The target was the acid stress protein IbaG from Chlamydiota.

Target sequence: MSIILEIKKTLKCALPDSEIYILDPRNDQTHLEAIVISPLFINLSLVKQHRIVMQPLNEHFKEGLHALALKTYTPDEWKKRQKDGD

Starting nanobody binder, numbered sequentially along its chain: QVQLVESGGALVQPGGSLRLSCAASGFTDDILAMRWYRQAPGKEREWVAGMYLVHGGTSYEDSVKGRFTISRDDARNTVYLQMNSLKPEDTAVYYCNVFSFVQYWGQGTQVTVSS

Here is the predicted structure of the unmutated complex.
């Protein structure tokens, strides 16, 4: 199973009511980007939002993941971003 | 020491009701969500309902919307699942799940819906 699929599974298990996008812009499977949208993030600080995502992934960082650029959104924040264009 | 104490599972006839409870204790970090999952024989564990403790919102799997209600005791970290209009396909072991940056699982409580 690829590391991207493992990350998606791990995050979806921890955040079942979420949208999760994992991107590999370098095509190297080690420098990834993640976008996570969840109602869990409402009224949480960015530090807590990032901790929620990063803590379940600790083992993946030991197994070959070198970097993860993370963006987190509430559902409303994500809707605004989509309406304002790409 | 983290403890999750589930109760309320029983044998009930179709159309009946049950109320499950889950009391959480021993957490040293924030409890961010409390949830219910279920696992029927031969199937994968599936999410059923959740409550977000910071803002009070709730969410439900489509198959239980309108029949199941998750609620919370404001005075303690206890969550309930009120299950109405029970069907044979609701038969499963129901698990409490607490999210506090990692997941914690209860031992499960058996719900059986059969005539």
């Amino acid at each position: 199973m690829s590391i991207i699929l493992e990350i998606k599974k791990t995050l979806k298990c921890a955040l079942p009511d979420s949208e999760i996008y994992i991107l590999d812009p370098r095509n190297d499977q080690t420098h990834l980007e993640a976008i996570v949208i969840s109602p869990l993030f409402i009224n949480l600080s960015l530090v807590k939002q990032h901790r929620i995502v990063m803590q379940p992934l600790n083992e993946h960082f030991k197994e070959g993941l070198h970097a993860l650029a993370l963006k987190t959104y509430t559902p409303d924040e994500w809707k605004k971003r989509q309406k304002d264009g790409d | 020491q983290v403890q999750l104490v589930e109760s309320g599972g029983a044998l009930v006839q179709p159309g009946g009701s049950l109320r499950l409870s889950c009391a959480a204790s021993g957490f040293t970090d924030d409890i961010l969500a409390m949830r219910w999952y279920r696992q029927a024989p031969g199937k994968e564990r599936e999410w059923v309902a959740g409550m977000y403790l910071v803002h009070g919102g709730t969410s439900y799997e489509d198959s239980v919307k309108g029949r199941f209600t998750i609620s919370r005791d404001d005075a303690r970290n206890t969550v309930y699942l009120q299950m109405n209009s029970l069907k044979p396909e609701d038969t499963a072991v129901y698990y409490c799940n607490v999210f506090s940056f990692v997941q914690y699982w209860g031992q499960g409580t058996q719900v059986t819906v059969s005539s």

All structures and binding outcomes below were computed, and none came from experiment.

In trial 1, the starting design served as the reference, and with D29P and F101W its complex was predicted to form less readily. In CDR1, Pro29 gave up the salt bridge that Asp29 had made with target Arg51. In CDR3, Trp101 covered target Lys48, Arg51 and Ile52 as phenylalanine had. Binder Asp30 also lost its salt bridge to Lys48, so weaker charge pairing was a plausible cause.

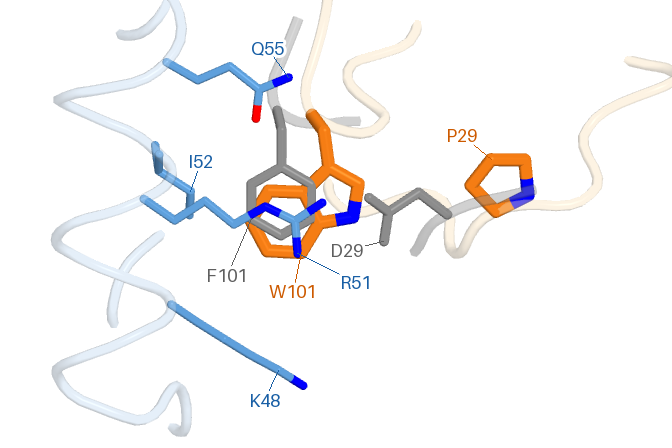
F101W and D29P near target Lys48, Arg51 and Ile52, with old side chains gray, new ones orange and target residues blue. Dashes in these pictures mark polar contacts in a single prediction; the description keeps to bonds found in a majority of the models.

In trial 2, R35W with Q103F was a large loss for predicted binding. Trp35 in CDR1 still lay against target Pro16, and Phe103 in CDR3 against Cys13 and Ala14. However, the hydrogen bonds from binder Arg35 to the Ala14 backbone and from binder Gln103 to the Cys13 backbone disappeared. Nonpolar contact apparently could not substitute for them.

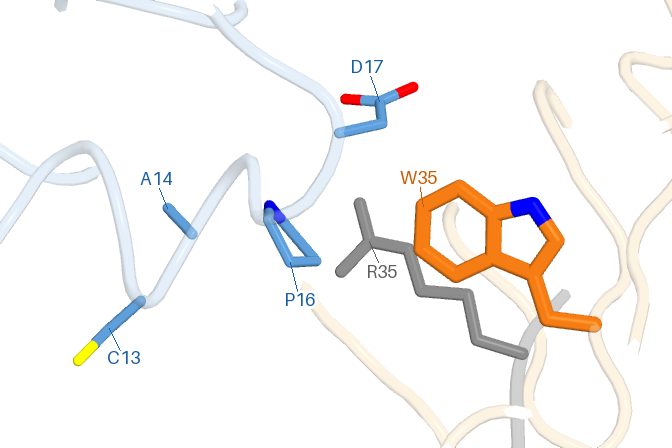
R35W beside target Cys13, Ala14, Pro16 and Asp17.

Trial 3 introduced R35Y and F101Y, and modelled binding improved, making this variant the reference. Tyr35 preserved arginine's hydrogen bond to the target Ala14 backbone and its contact with Pro16, consistent with a hydroxyl-bearing ring supplying both polar and nonpolar contact. Tyr101 stayed against target Arg51 and Ile52 but left Lys48. No new contact accounted for the gain.

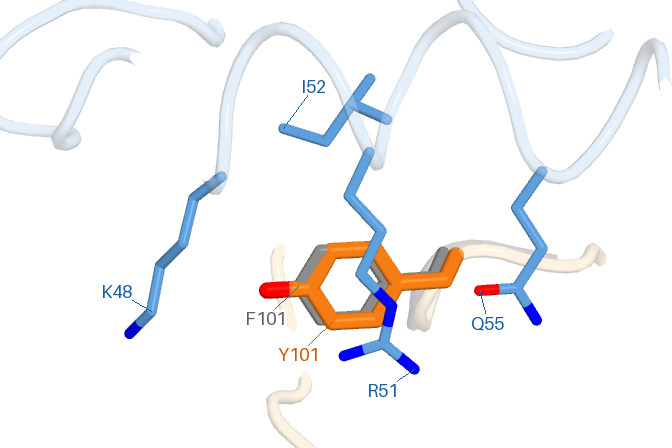
F101Y beside target Lys48, Arg51, Ile52 and Gln55.

For trial 4, our calculations indicated that L32M with Y101R strongly disfavored complex formation. Met32 in CDR1 kept leucine's contact with target Ile52 and added Lys48. Arg101 abandoned target Arg51 and Ile52 and only grazed Gln55, while binder Asp29 and Asp30 lost their salt bridges. A positive side chain was probably unwelcome beside this basic stretch of target helix.

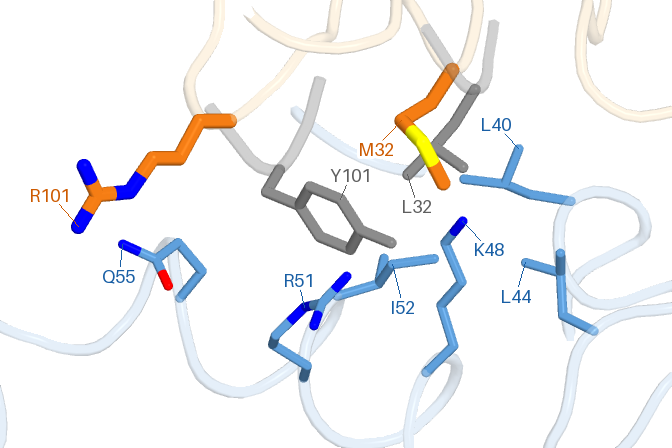
L32M and Y101R near target Lys48, Arg51, Ile52 and Gln55.

In trial 5, predicted affinity following L32I and F99P turned out much lower. Ile32 shifted from target Ile52 to Leu40 and Leu44. In CDR3, Phe99 had spanned target Ala14, Leu40 and Ile52, whereas Pro99 reached only Leu40. Binder Tyr35 and Tyr52 gained hydrogen bonds to target Asp17, but the CDR1 salt bridges and the bond from Tyr35 to Ala14 were lost, suggesting that the binder had shifted as its hydrophobic contact shrank.

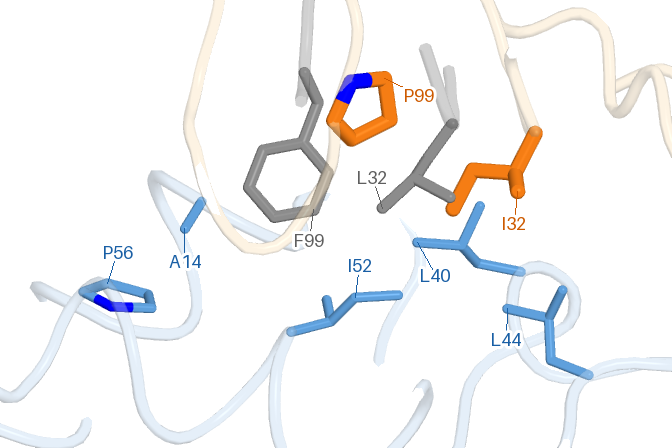
L32I and F99P among target Ala14, Leu40, Leu44 and Ile52.

With S59T and V102L in trial 6, the complex was expected to form more readily, and both replacements entered the reference. Thr59 in CDR2 retained serine's hydrogen bond and close contact with target Asp17. Leu102 in CDR3 touched target Gln55, as valine had, and extended to Glu59. Its longer reach along the helix may have helped, although neither replacement was tested alone.

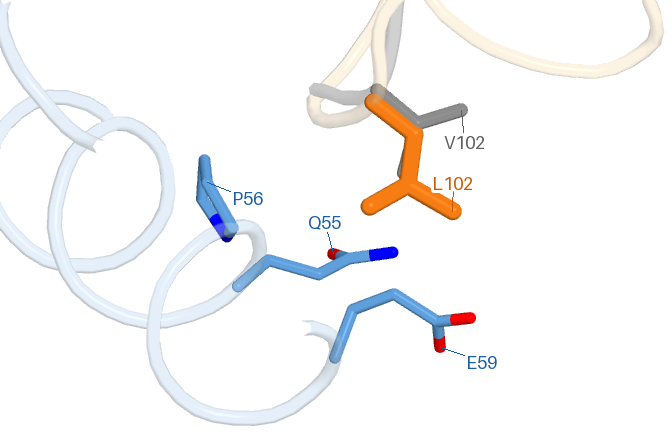
V102L beside target Gln55, Pro56 and Glu59.

In trial 7, Y101F with Q103R was a heavy loss for computed binding. Phe101 kept target Arg51 and Ile52 but lacked the contact with Gln55 that Tyr101 had by then acquired. Arg103 bonded to the backbone of target Ala14 instead of Cys13 and extended to Pro16. Binder Tyr35 switched from Ala14 and Pro16 to Asp17, and framework Tyr37 lost its bond to the Cys13 backbone. The long arginine appeared to have displaced its neighbors.

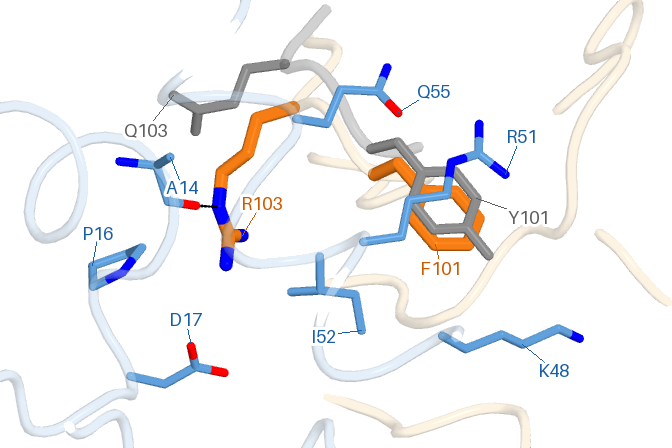
Y101F and Q103R with target Ala14, Pro16, Arg51, Ile52 and Gln55.

Trial 8 paired Y52D and V54I in CDR2, and predicted binding deteriorated sharply. In the reference, binder Tyr52 rested on target Pro39 and Leu40, and binder Val54 on Leu44. The variant could not be placed reliably, so its contacts were unknown. Exchanging a ring for a carboxylate at a nonpolar patch near target Asp17 was a possible cause.

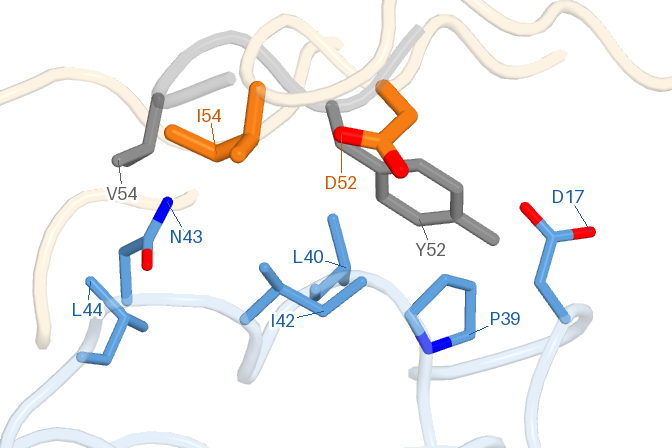
Y52D and V54I near target Asp17, Pro39, Leu40 and Leu44.

For trial 9, the calculations indicated that V54S with Q103N favored complex formation, and this variant became the reference. Ser54 kept valine's contact with target Leu44 and added hydrogen bonds to the backbone of Leu40 and Ile42. Asn103 bonded to the backbone of target Ala14 as well as Cys13, though it lost glutamine's packing against Ala14. Short polar side chains seemed well matched to these exposed backbone groups.

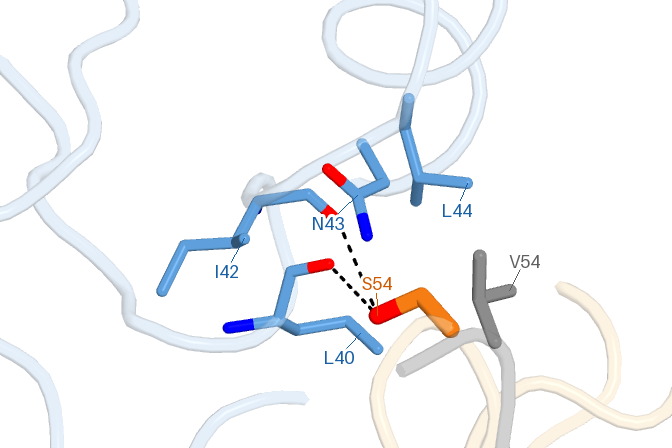
V54S beside target Leu40, Ile42, Asn43 and Leu44.

In trial 10, modelled affinity after D30R and S54K was far lower. Arg30 put a positive charge next to target Lys48, where aspartate had formed a salt bridge. Lys54 lay against target Asn43 and Leu44 without serine's backbone hydrogen bonds. Repulsion and lost bonding probably both contributed.

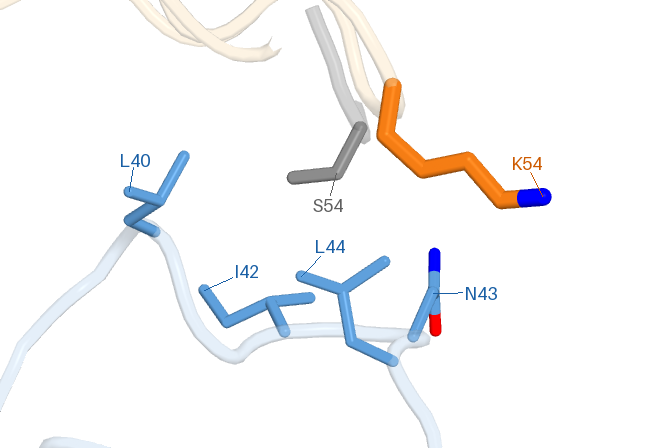
S54K beside target Leu40, Ile42, Asn43 and Leu44.

Given Y35N and Y101E in trial 11, the binder was predicted to form its complex much less readily. No dependable binding geometry emerged. The replacements removed the rings that had covered target Ala14 and Pro16 (Tyr35) and Arg51, Ile52 and Gln55 (Tyr101), and smaller polar residues presumably could not fill those spaces.

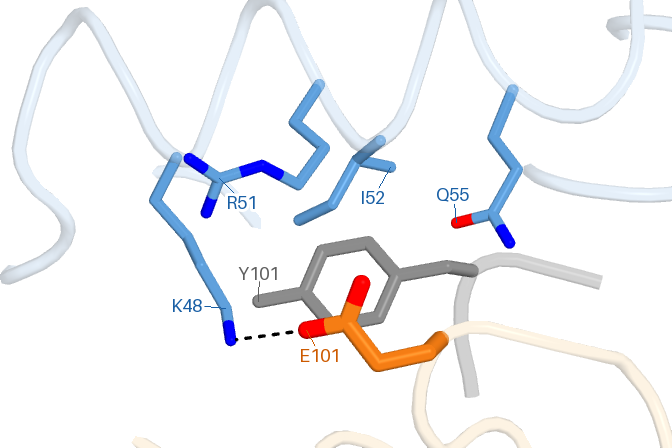
Y101E near target Lys48, Arg51, Ile52 and Gln55.

In trial 12, D30Q with H55W was roughly neutral for predicted binding, and the reference was retained. Gln30 exchanged the salt bridge with target Lys48 for a hydrogen bond. Trp55 in CDR2 reproduced histidine's bond to the target Pro39 backbone and its contact with Ile42, plausibly because both rings carry an NH donor.

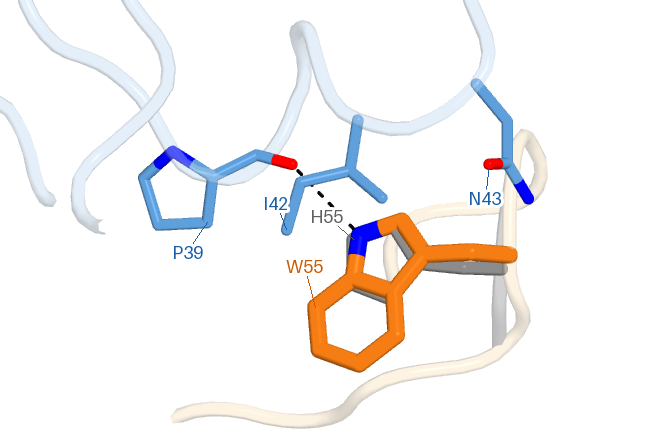
H55W beside target Pro39, Ile42 and Asn43.

Trial 13 combined L32W and Y101E, and computed binding deteriorated greatly. Trp32 added target Gln55 to leucine's contacts with Leu40 and Ile52. Glu101 formed a salt bridge with target Arg51 and a backbone hydrogen bond with Gln55, but tyrosine's packing was gone. Binder Asp29 lost its own bridge to Arg51, and binder Asn103 its bond to Cys13. The new charge pair thus appeared to supplant an existing one.

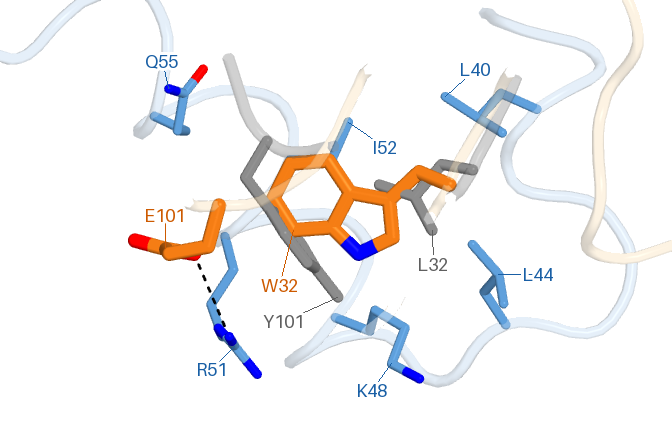
L32W and Y101E near target Leu40, Arg51, Ile52 and Gln55.

For trial 14, our calculations indicated that L32A with N103R strongly disfavored association. The variant's position on the target was uncertain. Alanine was probably too short to bridge target Leu40 and Ile52 as Leu32 had, and arginine may have been too long for the site of Asn103 at the Cys13 and Ala14 backbone.

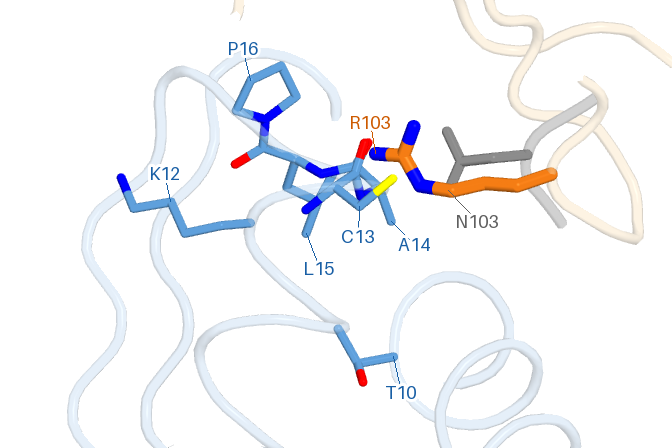
N103R, overlaid on the reference pose, near target Cys13, Ala14 and Pro16.

In trial 15, expected affinity following F99K and N103Y fell steeply. Phe99 had contacted target Ala14, Leu40, Ile52 and Pro56, of which Lys99 kept only Leu40. Tyr103 touched Ala14 and Pro56 but lacked asparagine's backbone bonds, and binder Tyr35 also lost its hold on Ala14. A charge in this hydrophobic patch and a ring at the polar site both seemed poorly suited.

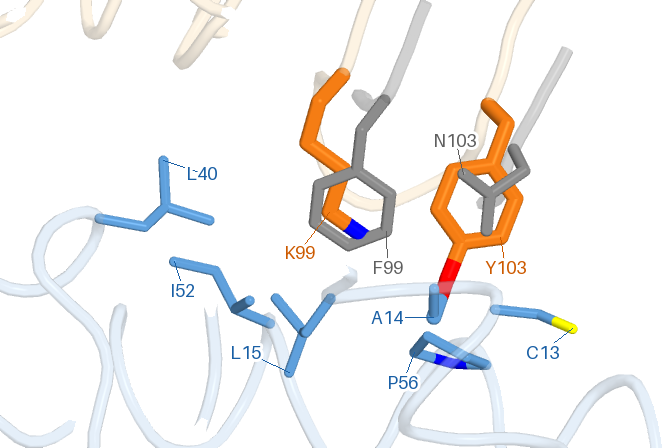
F99K and N103Y among target Cys13, Ala14, Leu40, Ile52 and Pro56.

With L32F and N103R in trial 16, the complex was predicted to form far less readily. Phe32 kept target Ile52 but traded Leu40 for Leu44. Arg103 bonded to the target Ala14 backbone, left Cys13 and reached Pro16, while binder Tyr35 moved from Ala14 and Pro16 to Asp17. This repeat of the trial 7 rearrangement supported the idea that arginine crowded Tyr35.

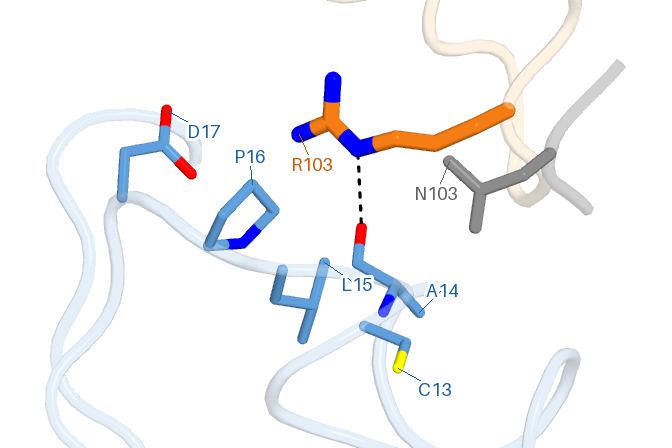
N103R beside target Cys13, Ala14, Pro16 and Asp17.

In trial 17, Y52R with N103K was a major loss for modelled binding. The complex was too uncertain for contacts to be assigned. Long cationic side chains had replaced the ring on target Pro39 and Leu40 and the short amide at Cys13 and Ala14, and either change could have been responsible.

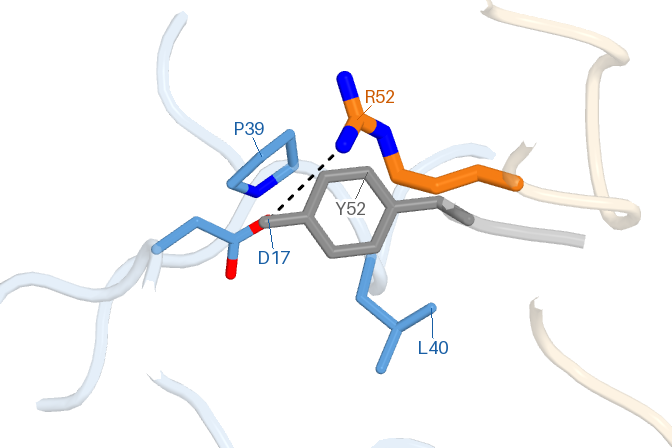
Y52R near target Asp17, Pro39 and Leu40.

Trial 18 introduced T59R and F99L, and predicted binding stayed about the same, leaving the reference in place. Arg59 turned threonine's hydrogen bond with target Asp17 into a salt bridge and also touched Pro39. Leu99 kept only target Ala14, losing Leu40, Ile52 and Pro56, although binder Leu102 picked up Pro56. An electrostatic gain may have offset reduced packing.

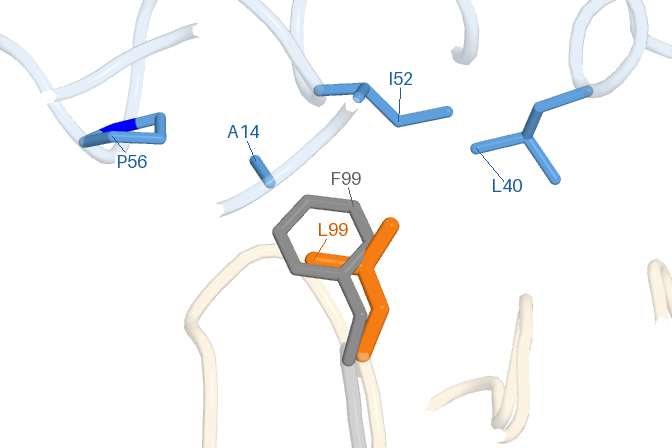
F99L among target Ala14, Leu40, Ile52 and Pro56.

The best design was that of trial 9, carrying R35Y, V54S, S59T, F101Y, V102L and Q103N. It was predicted to bind far better than the starting nanobody, with a confidently modelled interface.

Final sequence: QVQLVESGGALVQPGGSLRLSCAASGFTDDILAMYWYRQAPGKEREWVAGMYLSHGGTTYEDSVKGRFTISRDDARNTVYLQMNSLKPEDTAVYYCNVFSYLNYWGQGTQVTVSS

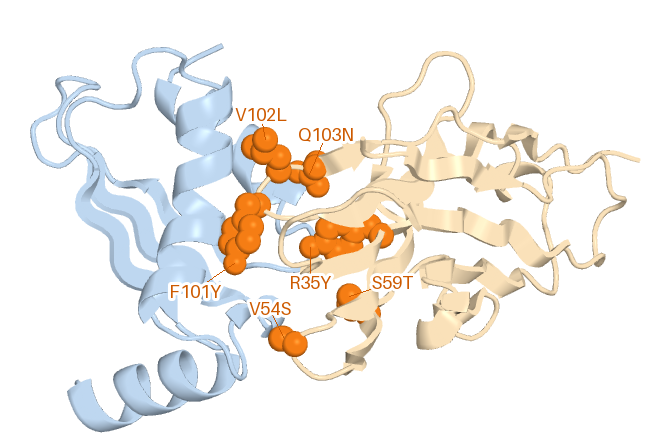
The final complex, with the target pale blue, the binder pale orange and side chains differing from the start as orange spheres.

Overall, the predictions favored hydrophobic cover of target Leu40 and Ile52 by binder Leu32 and Phe99, with tyrosines at binder positions 35, 52 and 101 against target Pro16, Pro39 and the Arg51 helix, respectively. They also favored hydrogen bonds to exposed target backbone: Tyr35, Tyr37 and Asn103 at Cys13 and Ala14, and Ser54 and His55 along Pro39 to Ile42. Binder Asp29 and Asp30 complemented target Arg51 and Lys48, Thr59 engaged Asp17, and Leu102 lay along Gln55 and Glu59. Gln30 with Trp55, and Arg59 with Leu99, were tolerated.

Because replacements always came in pairs, individual effects remained inferences. With that caution, the predictions argued against positive charge facing target Lys48 and Arg51, charged residues in place of the rings at binder positions 52, 99 and 101, and long or aromatic side chains at 103. Every variant that replaced binder Leu32 also had much weaker predicted binding.